Target, a polyketide cyclase/dehydrase and lipid transport protein from Microlunatus: MSISTGPSLTAIEAETFIRADPARIAAALADPAWQAQWAGGLRLLPYDDRGVEGVRAVVTGLLTGSCEWWIEARPGGGAVIHFWLRTRPPRRDWLRNGPLAGRRDLLHRRNAGRRWRTAMFGLKDELEGSTAFPARTRGSS

Starting minibinder, 66 residues: MSFRRRWKRFLKKGNDAESVIRFVKYLIKVIRQLIEISGGNADVEEIIEVIETLIEDHLEEQEAQQ

Folding the sequences together gives this model.
Amino acid sequence: MSISTGPSLTAIEAETFIRADPARIAAALADPAWQAQWAGGLRLLPYDDRGVEGVRAVVTGLLTGSCEWWIEARPGGGAVIHFWLRTRPPRRDWLRNGPLAGRRDLLHRRNAGRRWRTAMFGLKDELEGSTAFPARTRGSS
Amino acid sequence: MSFRRRWKRFLKKGNDAESVIRFVKYLIKVIRQLIEISGGNADVEEIIEVIETLIEDHLEEQEAQQ
């Protein structure tokens, strides 16, 4: 076994600004139903939960690695959410499938990243309030 | 400056001895969770992978503090 931080770890990063109270953001990110939107097929094992500041977790399941998010409160209100997902092929997949495991890791990681971004857009829309054009006050008589 | 560096500064607490204790705490917490979600039948290979992941995260954290 090699204890190395070499190029075998591959990461994706994302940033999203949400104009909402960091506590609301933190609660939403911790919600299992919300997490299911991006982390399907993965198991998140949180080990460093700092509440409104963020979370670090180990990832197992279809991928092996770690996941982090940091909620950086902004002076003018709202927060920037920084997300990292670092993965490598699960050992069983590597032993069983060799180089194919690398491709599977890439595909699953990209899928998780894409789903994270989609889920974040939905959350941003929800927490910043209605973005629908309501039938605005029609000045009804 | 990289936002990862800023985040790691928020994560930093205490001296080297405190860092090792924190790492052991994290390791126990993750292994406990893995055993619980596996119904007591955690896969040995999965446990090894979890340990490897935490070691790598710990080493990266130490390196970033240079």
């Amino acid at each position: 076994m090699s204890i190395s931080t070499g190029p075998s770890l591959t990461a994706i990063e994302a940033e999203t600004f949400i104009r909402a109270d960091p506590a609301r953001i933190a609660a939403a990110l911790a919600d299992p139903a919300w997490q299911a939107q991006w982390a399907g097929g993965l198991r998140l094992l949180p080990y460093d939960d700092r509440g409104v500041e963020g979370v670090r977790a180990v990832v197992t399941g279809l991928l092996t690695g770690s996941c982090e998010w940091w909620i950086e409160a902004r002076p003018g209100g709202g927060a920037v959410i920084h997300f990292w997902l670092r993965t490598r092929p699960p050992r069983r997949d590597w032993l069983r499938n060799g180089p194919l495991a690398g491709r599977r890791d890439l595909l699953h990681r990209r899928n998780a990243g894409r789903r994270w971004r989609t889920a974040m857009f939905g959350l941003k829309d929800e927490l910043e309030g209605s973005t629908a054009f309501p039938a605005r006050t029609r000045g009804s008589s | 400056m990289s936002f990862r560096r800023r985040w790691k500064r928020f994560l930093k607490k205490g001296n080297d001895a405190e860092s090792v204790i924190r790492f052991v705490k994290y390791l126990i917490k993750v292994i406990r969770q893995l055993i619980e979600i596996s119904g007591g039948n955690a896969d040995v290979e999965e446990i090894i992978e979890v340990i490897e992941t935490l070691i790598e995260d710990h080493l990266e954290e130490q390196e970033a503090q240079q």

The site is mostly β-sheet, with the binder's three helices lying against it. Helix 1 covers target Trp70 and Trp84, and helix 2 sits on target Leu45, Tyr47 and Val58. Helix 3 crosses target Thr64 to Ser66, its acidic side chains reaching the surrounding arginines. All structures and effects here come from computation, not experiment.

Each design modifies the parent sequence, meaning the best one so far. Residues belong to the binder unless marked as the target's.

## Design 1: positions 3 and 4

With p.Phe3Val and p.Arg4Asn, predicted binding matches the parent sequence, which stays. Val3 retains only target Trp84 from the phenylalanine's broader patch, and Asn4 gives up the salt bridge to target Glu68. The contacts do not explain why this costs so little.

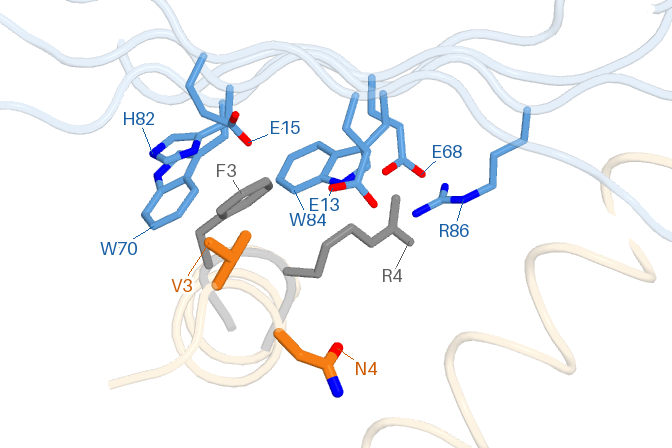
p.Phe3Val and p.Arg4Asn near target Glu68 and Trp84, with old side chains gray, new ones orange and target residues blue. Dashes in these pictures mark polar contacts in a single prediction; only those that persist from model to model count as bonds in the text.

## Design 2: positions 10 and 53

Combining p.Phe10Lys and p.Thr53Ile probably improves modelled binding, and both carry forward. Phe10 only grazes target Arg50, whereas Lys10 lies against target Trp70. Ile53 keeps the threonine's contacts with target Gly65 and Ser66 and adds target Leu9, Val58 and Thr64. Extra nonpolar burial at either position could account for the gain.

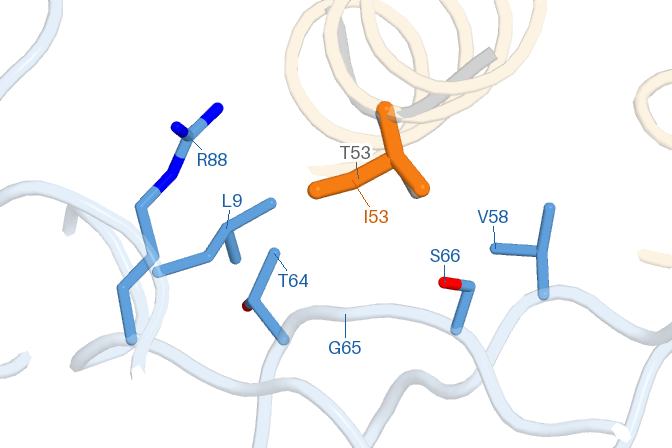
p.Thr53Ile among target Leu9, Val58 and Thr64.

## Design 3: positions 30, 38 and 57

The variant with p.Val30Met, p.Ser38Tyr and p.Asp57Lys shows a loss in predicted affinity. Met30 trades target Val58 for target Pro46, and position 38 stays peripheral. Lys57 pairs with target Glu68, but loses hydrogen bonds to target Tyr47 and Ser66 and may repel the aspartate's partner, target Arg86.

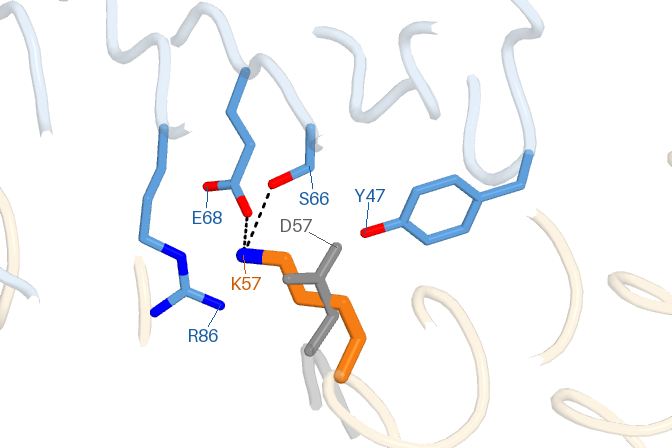
p.Asp57Lys beside target Tyr47, Glu68 and Arg86.

## Design 4: positions 3, 7 and 49

Together, p.Phe3Pro, p.Trp7Phe and p.Glu49Asp are predicted to improve on the parent sequence, and all are kept. Pro3 holds target His82 but releases target Trp70. Phe7 stays on that tryptophan and exchanges target Glu53 and Gly54 for target Arg50, Arg56 and Trp84, plausibly better company for an aromatic ring. The shorter Asp49 gains a hydrogen bond to target Thr64.

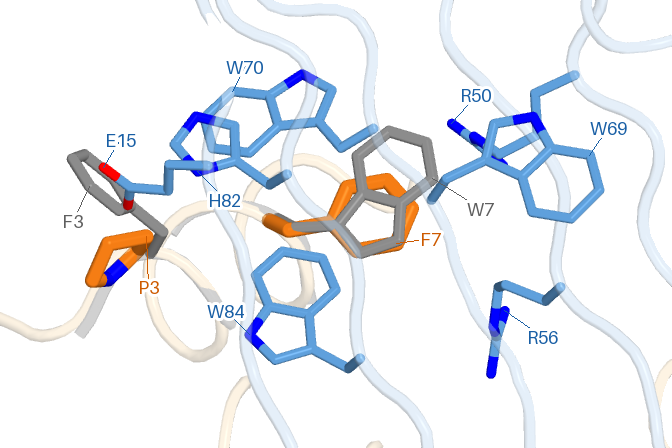
p.Trp7Phe and p.Phe3Pro near target Trp70, His82 and Trp84.

## Design 5: positions 7 and 26

Pairing p.Phe7Trp with p.Tyr26Ser probably makes no difference to computed binding, so neither is kept. The indole leaves target Arg50 and hydrogen-bonds to target Glu68, while Ser26 loses the tyrosine's bond to target Asp48. The effects may cancel, or both may be small.

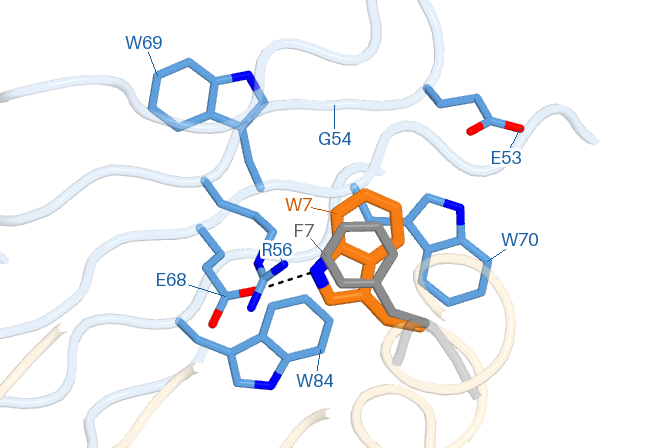
p.Phe7Trp among target Glu68, Trp70 and Trp84.

## Design 6: positions 7, 11 and 57

The variant with p.Phe7Trp, p.Leu11Asp and p.Asp57Ala shows essentially unchanged predicted affinity, and the parent sequence stands. Trp7 again bonds to target Glu68, and Asp11 replaces packing against target Arg50 and Arg56 with salt bridges. Ala57 loses the hydrogen bond to target Tyr47 but removes a negative charge near target Glu68.

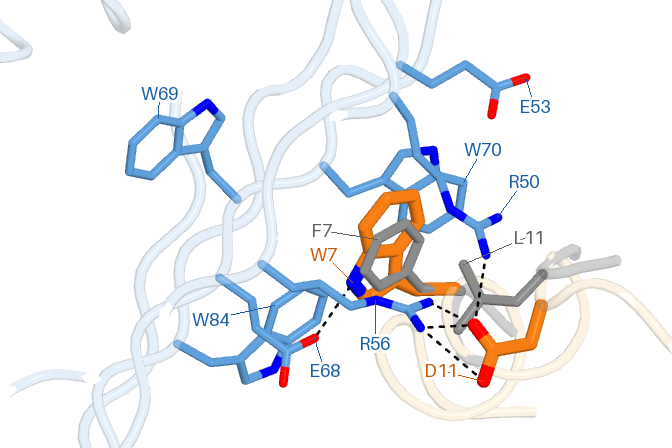
p.Phe7Trp and p.Leu11Asp near target Arg50, Arg56 and Glu68.

## Design 7: positions 57 and 61

With p.Asp57His and p.Glu61Ile, predicted binding is far worse than for the parent sequence. His57 rests against target Tyr47, its hydrogen bond now going to target Arg56 instead. Ile61 cannot replace the glutamate's salt bridge to that arginine, a likely part of the cost.

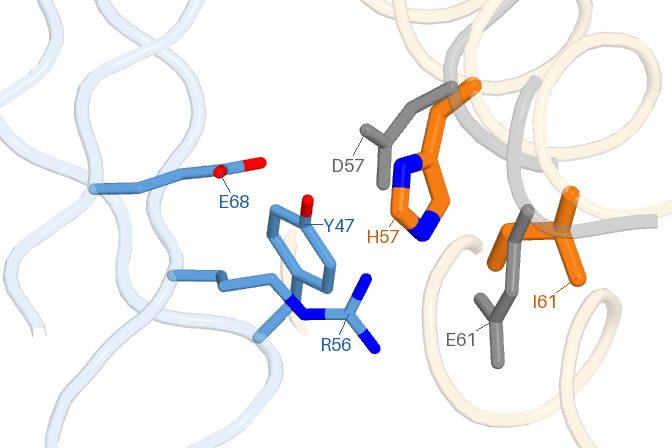
p.Asp57His and p.Glu61Ile beside target Tyr47 and Arg56.

## Design 8: positions 4, 30 and 46

Introducing p.Arg4Lys, p.Val30Leu and p.Glu46Phe is expected to impair binding severely. Leu30 keeps the valine's neighbours, but Lys4 lets go of target Glu68, Trp84 and Arg86. Phe46 forfeits a salt bridge to target Arg43 and a hydrogen bond to target Thr60. The whole binder also shifts, making blame hard to assign.

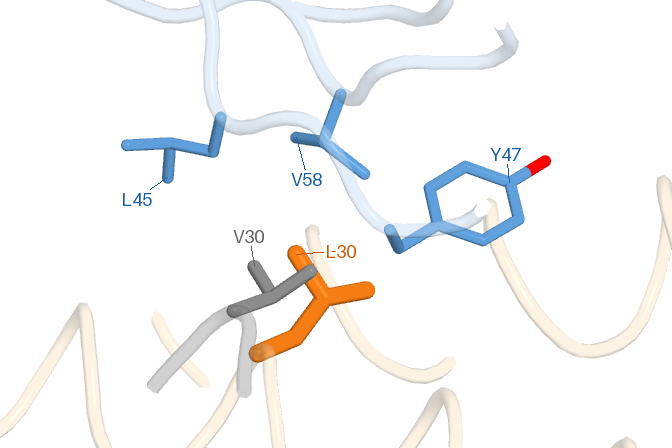
p.Val30Leu against target Leu45, Tyr47 and Val58.

## Design 9: positions 29 and 55

The variant with p.Lys29Met and p.Ile55Val shows no real change in computed affinity and is not retained. Methionine lies on target Tyr47 as lysine does, suggesting that this contact needs no charge. Position 55 hardly engages the target in either form.

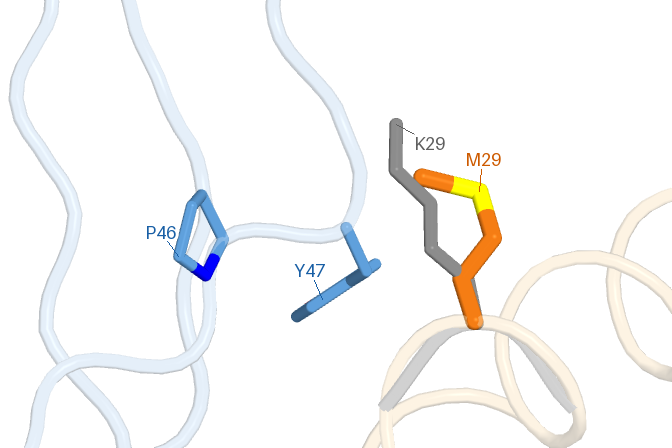
p.Lys29Met beside target Pro46 and Tyr47.

## Design 10: positions 4 and 53

With p.Arg4Tyr and p.Ile53Met, modelled binding falls below that of the parent sequence. Tyr4 exchanges the salt bridge to target Glu68 for a hydrogen bond to target Glu53. Met53 reaches target Arg88 but leaves target Leu9 and Val58, which may suit the branched isoleucine better.

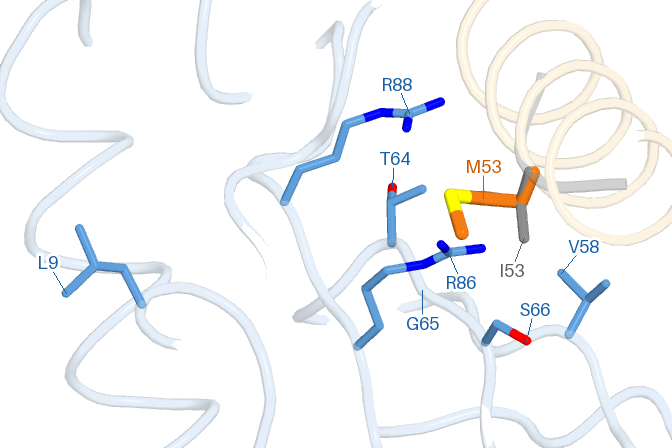
p.Ile53Met among target Leu9, Val58 and Arg88.

## Design 11: positions 10, 26 and 46

Combining p.Lys10Leu, p.Tyr26Gln and p.Glu46Tyr probably impairs modelled binding. Leu10 still covers target Trp70, but Gln26 loses target Asp48. Tyr46 adds contacts with target Thr64 and Pro90 while surrendering the glutamate's bonds to target Arg43 and Thr60, possibly a poor exchange.

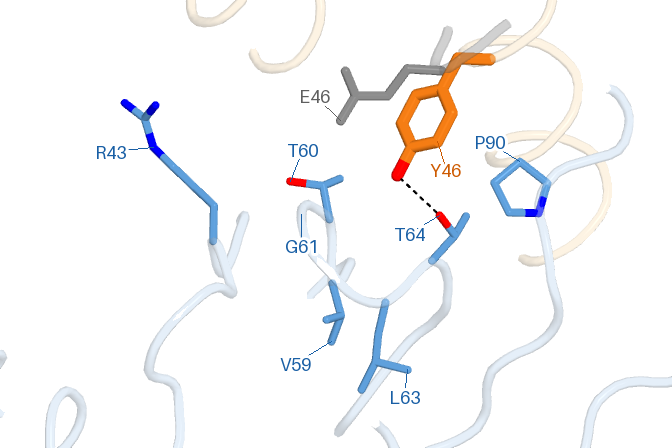
p.Glu46Tyr near target Arg43, Thr60 and Thr64.

## Design 12: positions 4 and 61

The variant with p.Arg4Lys and p.Glu61Phe loses predicted affinity. Lys4 touches target Trp84 without pairing with target Glu68, and Phe61 merely brushes target Arg56, the glutamate's partner. Either missing salt bridge could be responsible.

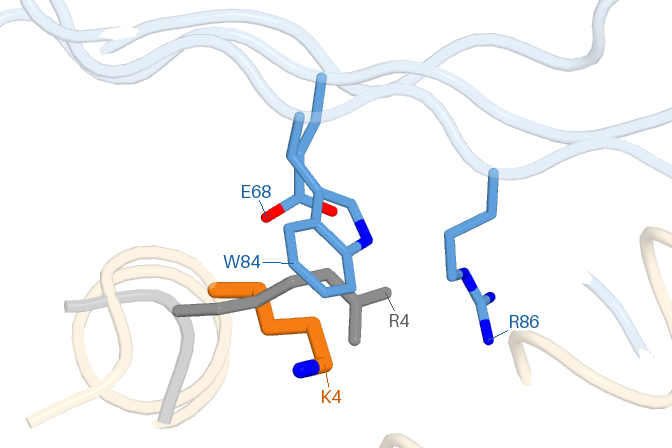
p.Arg4Lys beside target Glu68, Trp84 and Arg86.

## Design 13: positions 3, 26 and 50

Together, p.Pro3Arg, p.Tyr26Lys and p.Val50Tyr give much poorer predicted binding than the parent sequence. Arg3 leaves target His82, and Lys26 pairs with target Asp48 but approaches the positive target Arg56. Tyr50 spreads beyond target Val58 to target Val59, Thr60 and Thr64. Its bulk may disturb the fit, since helix 1 also sheds contacts.

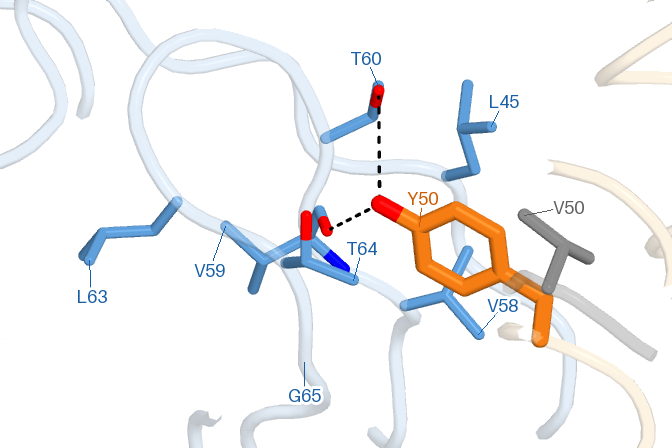
p.Val50Tyr over target Val58, Thr60 and Thr64.

## Design 14: positions 8 and 11

Pairing p.Lys8Leu with p.Leu11Gly is expected to improve binding, and both enter the parent sequence. Leu8 gives up a salt bridge to target Glu68 but replaces a positive charge beside target Arg56 with packing. Gly11 largely vacates target Arg50 and Arg56. Reduced repulsion or a more accommodating loop could explain the gain.

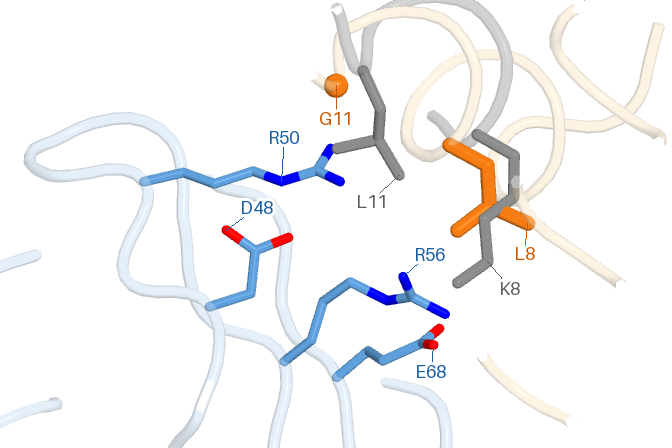
p.Lys8Leu and p.Leu11Gly near target Arg50, Arg56 and Glu68.

## Design 15: positions 45 and 61

The variant with p.Glu45Asp and p.Glu61Tyr shows a large loss in computed affinity. Asp45 preserves the salt bridge to target Arg91. Tyr61 leans on target Arg56 but loses the bridges to it and target Arg50, making this substitution the likelier cause.

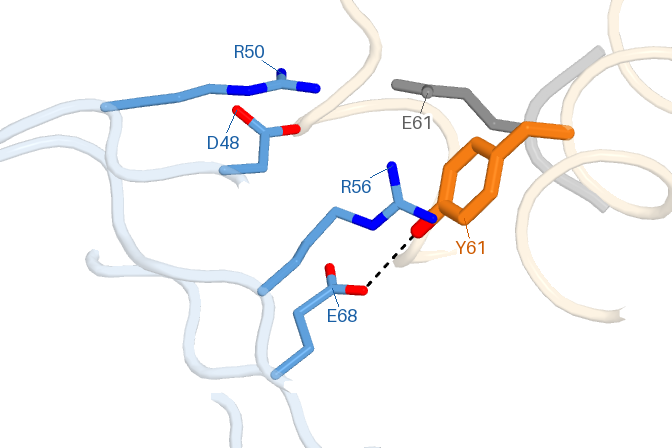
p.Glu61Tyr beside target Arg50 and Arg56.

## Design 16: positions 8, 34 and 53

With p.Leu8Val, p.Leu34Phe and p.Ile53Val, predicted binding drops far below that of the parent sequence. Phe34 keeps target Leu45 and adds target Thr60. Both valines may be too short, as Val8 loses target Arg56 and Val53 loses target Leu9 and Thr64.

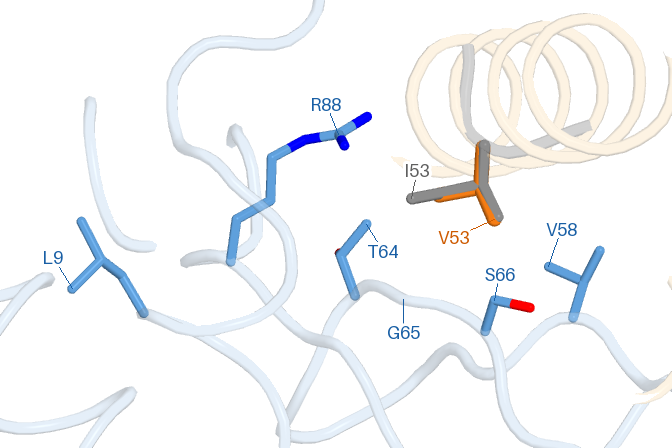
p.Ile53Val among target Leu9, Val58 and Thr64.

## Design 17: positions 8 and 46

Combining p.Leu8Phe and p.Glu46Arg is expected to weaken binding greatly. Phe8 keeps target Arg56 and adds target Arg50. Arg46 still hydrogen-bonds to target Thr60 but cannot pair with target Arg43, which suggests that the negative charge matters here.

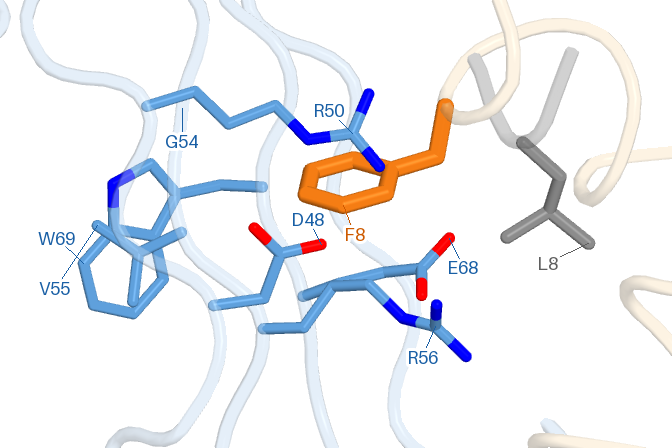
p.Leu8Phe near target Arg50 and Arg56.

## Design 18: positions 8, 26 and 33

The variant with p.Leu8Val, p.Tyr26Leu and p.Gln33Arg shows a steep fall in predicted affinity. Val8 again loses target Arg56, though its backbone bonds to target Arg50, and Leu26 loses target Asp48. Arg33 stays on target Leu45 without the glutamine's hydrogen bond to the backbone of target Pro46. These losses may add up.

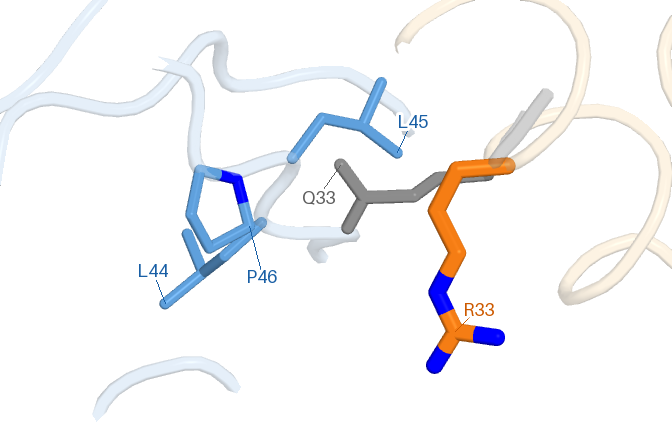
p.Gln33Arg beside target Leu45 and Pro46.

## Design 19: positions 4, 45 and 49

With p.Arg4Tyr, p.Glu45Tyr and p.Asp49Gln, computed binding is far worse than for the parent sequence. The tyrosines remove salt bridges to target Glu68 and Arg91 respectively, and Gln49 loses the hydrogen bond to target Thr64. New packing by Tyr45 on target Arg92 and Leu95 apparently cannot compensate.

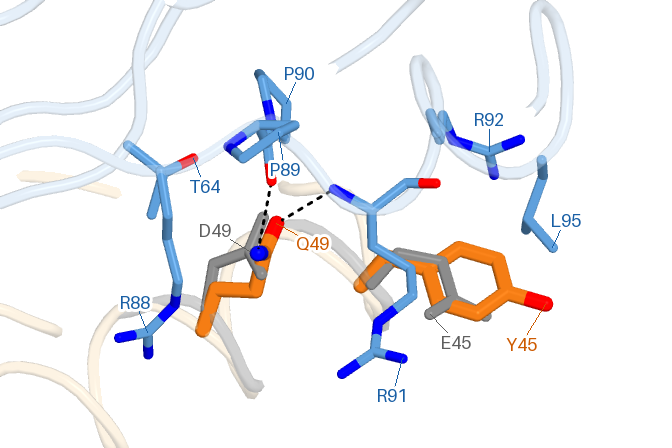
p.Asp49Gln and p.Glu45Tyr near target Thr64, Arg91 and Leu95.

## What the predictions favor

The best sequence overall is design 14: MSPRRRFLRKGKKGNDAESVIRFVKYLIKVIRQLIEISGGNADVEEIIDVIEILIEDHLEEQEAQQ

It carries p.Phe3Pro, p.Trp7Phe, p.Lys8Leu, p.Phe10Lys, p.Leu11Gly, p.Glu49Asp and p.Thr53Ile. Its interface is confidently modelled, and its predicted binding is far better than the starting design's.

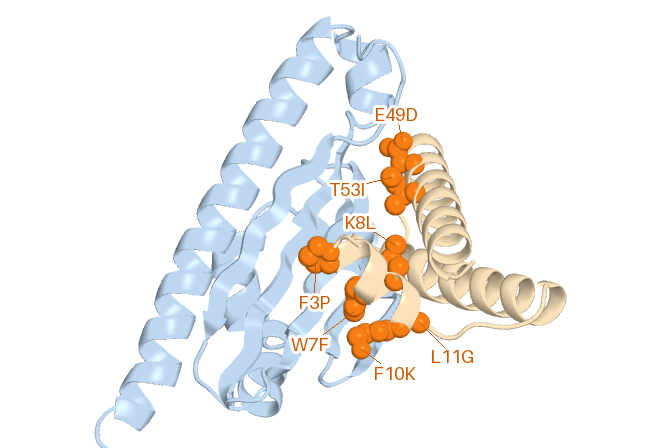
The final complex, with the target pale blue, the binder pale orange and side chains that differ from the start as orange spheres.

Because substitutions always come in groups, preferences at single positions are inferences. On helix 1, the predictions favor an aromatic residue at 7 against target Trp70 and Trp84, with Pro3 and Lys10 nearby, and Leu8 against target Arg56 together with Gly11. On helix 2, they favor retaining Val30, Gln33 and Leu34 around target Leu45. On helix 3, they favor compact Val50 and branched Ile53 over target Val58, with Asp49 bonding to target Thr64.

Charge gives the most consistent pattern. Every design that replaces Glu46, which faces target Arg43, or Glu61, which faces target Arg50 and Arg56, loses predicted affinity. Arg4 also looks worth keeping, although one early design tolerates asparagine there. The predictions argue against trading those glutamates for hydrophobic or aromatic residues, reversing the charge at 46, or substituting valine or methionine for Ile53. On this arginine-rich sheet, they favor closely fitted nonpolar side chains bordered by acids.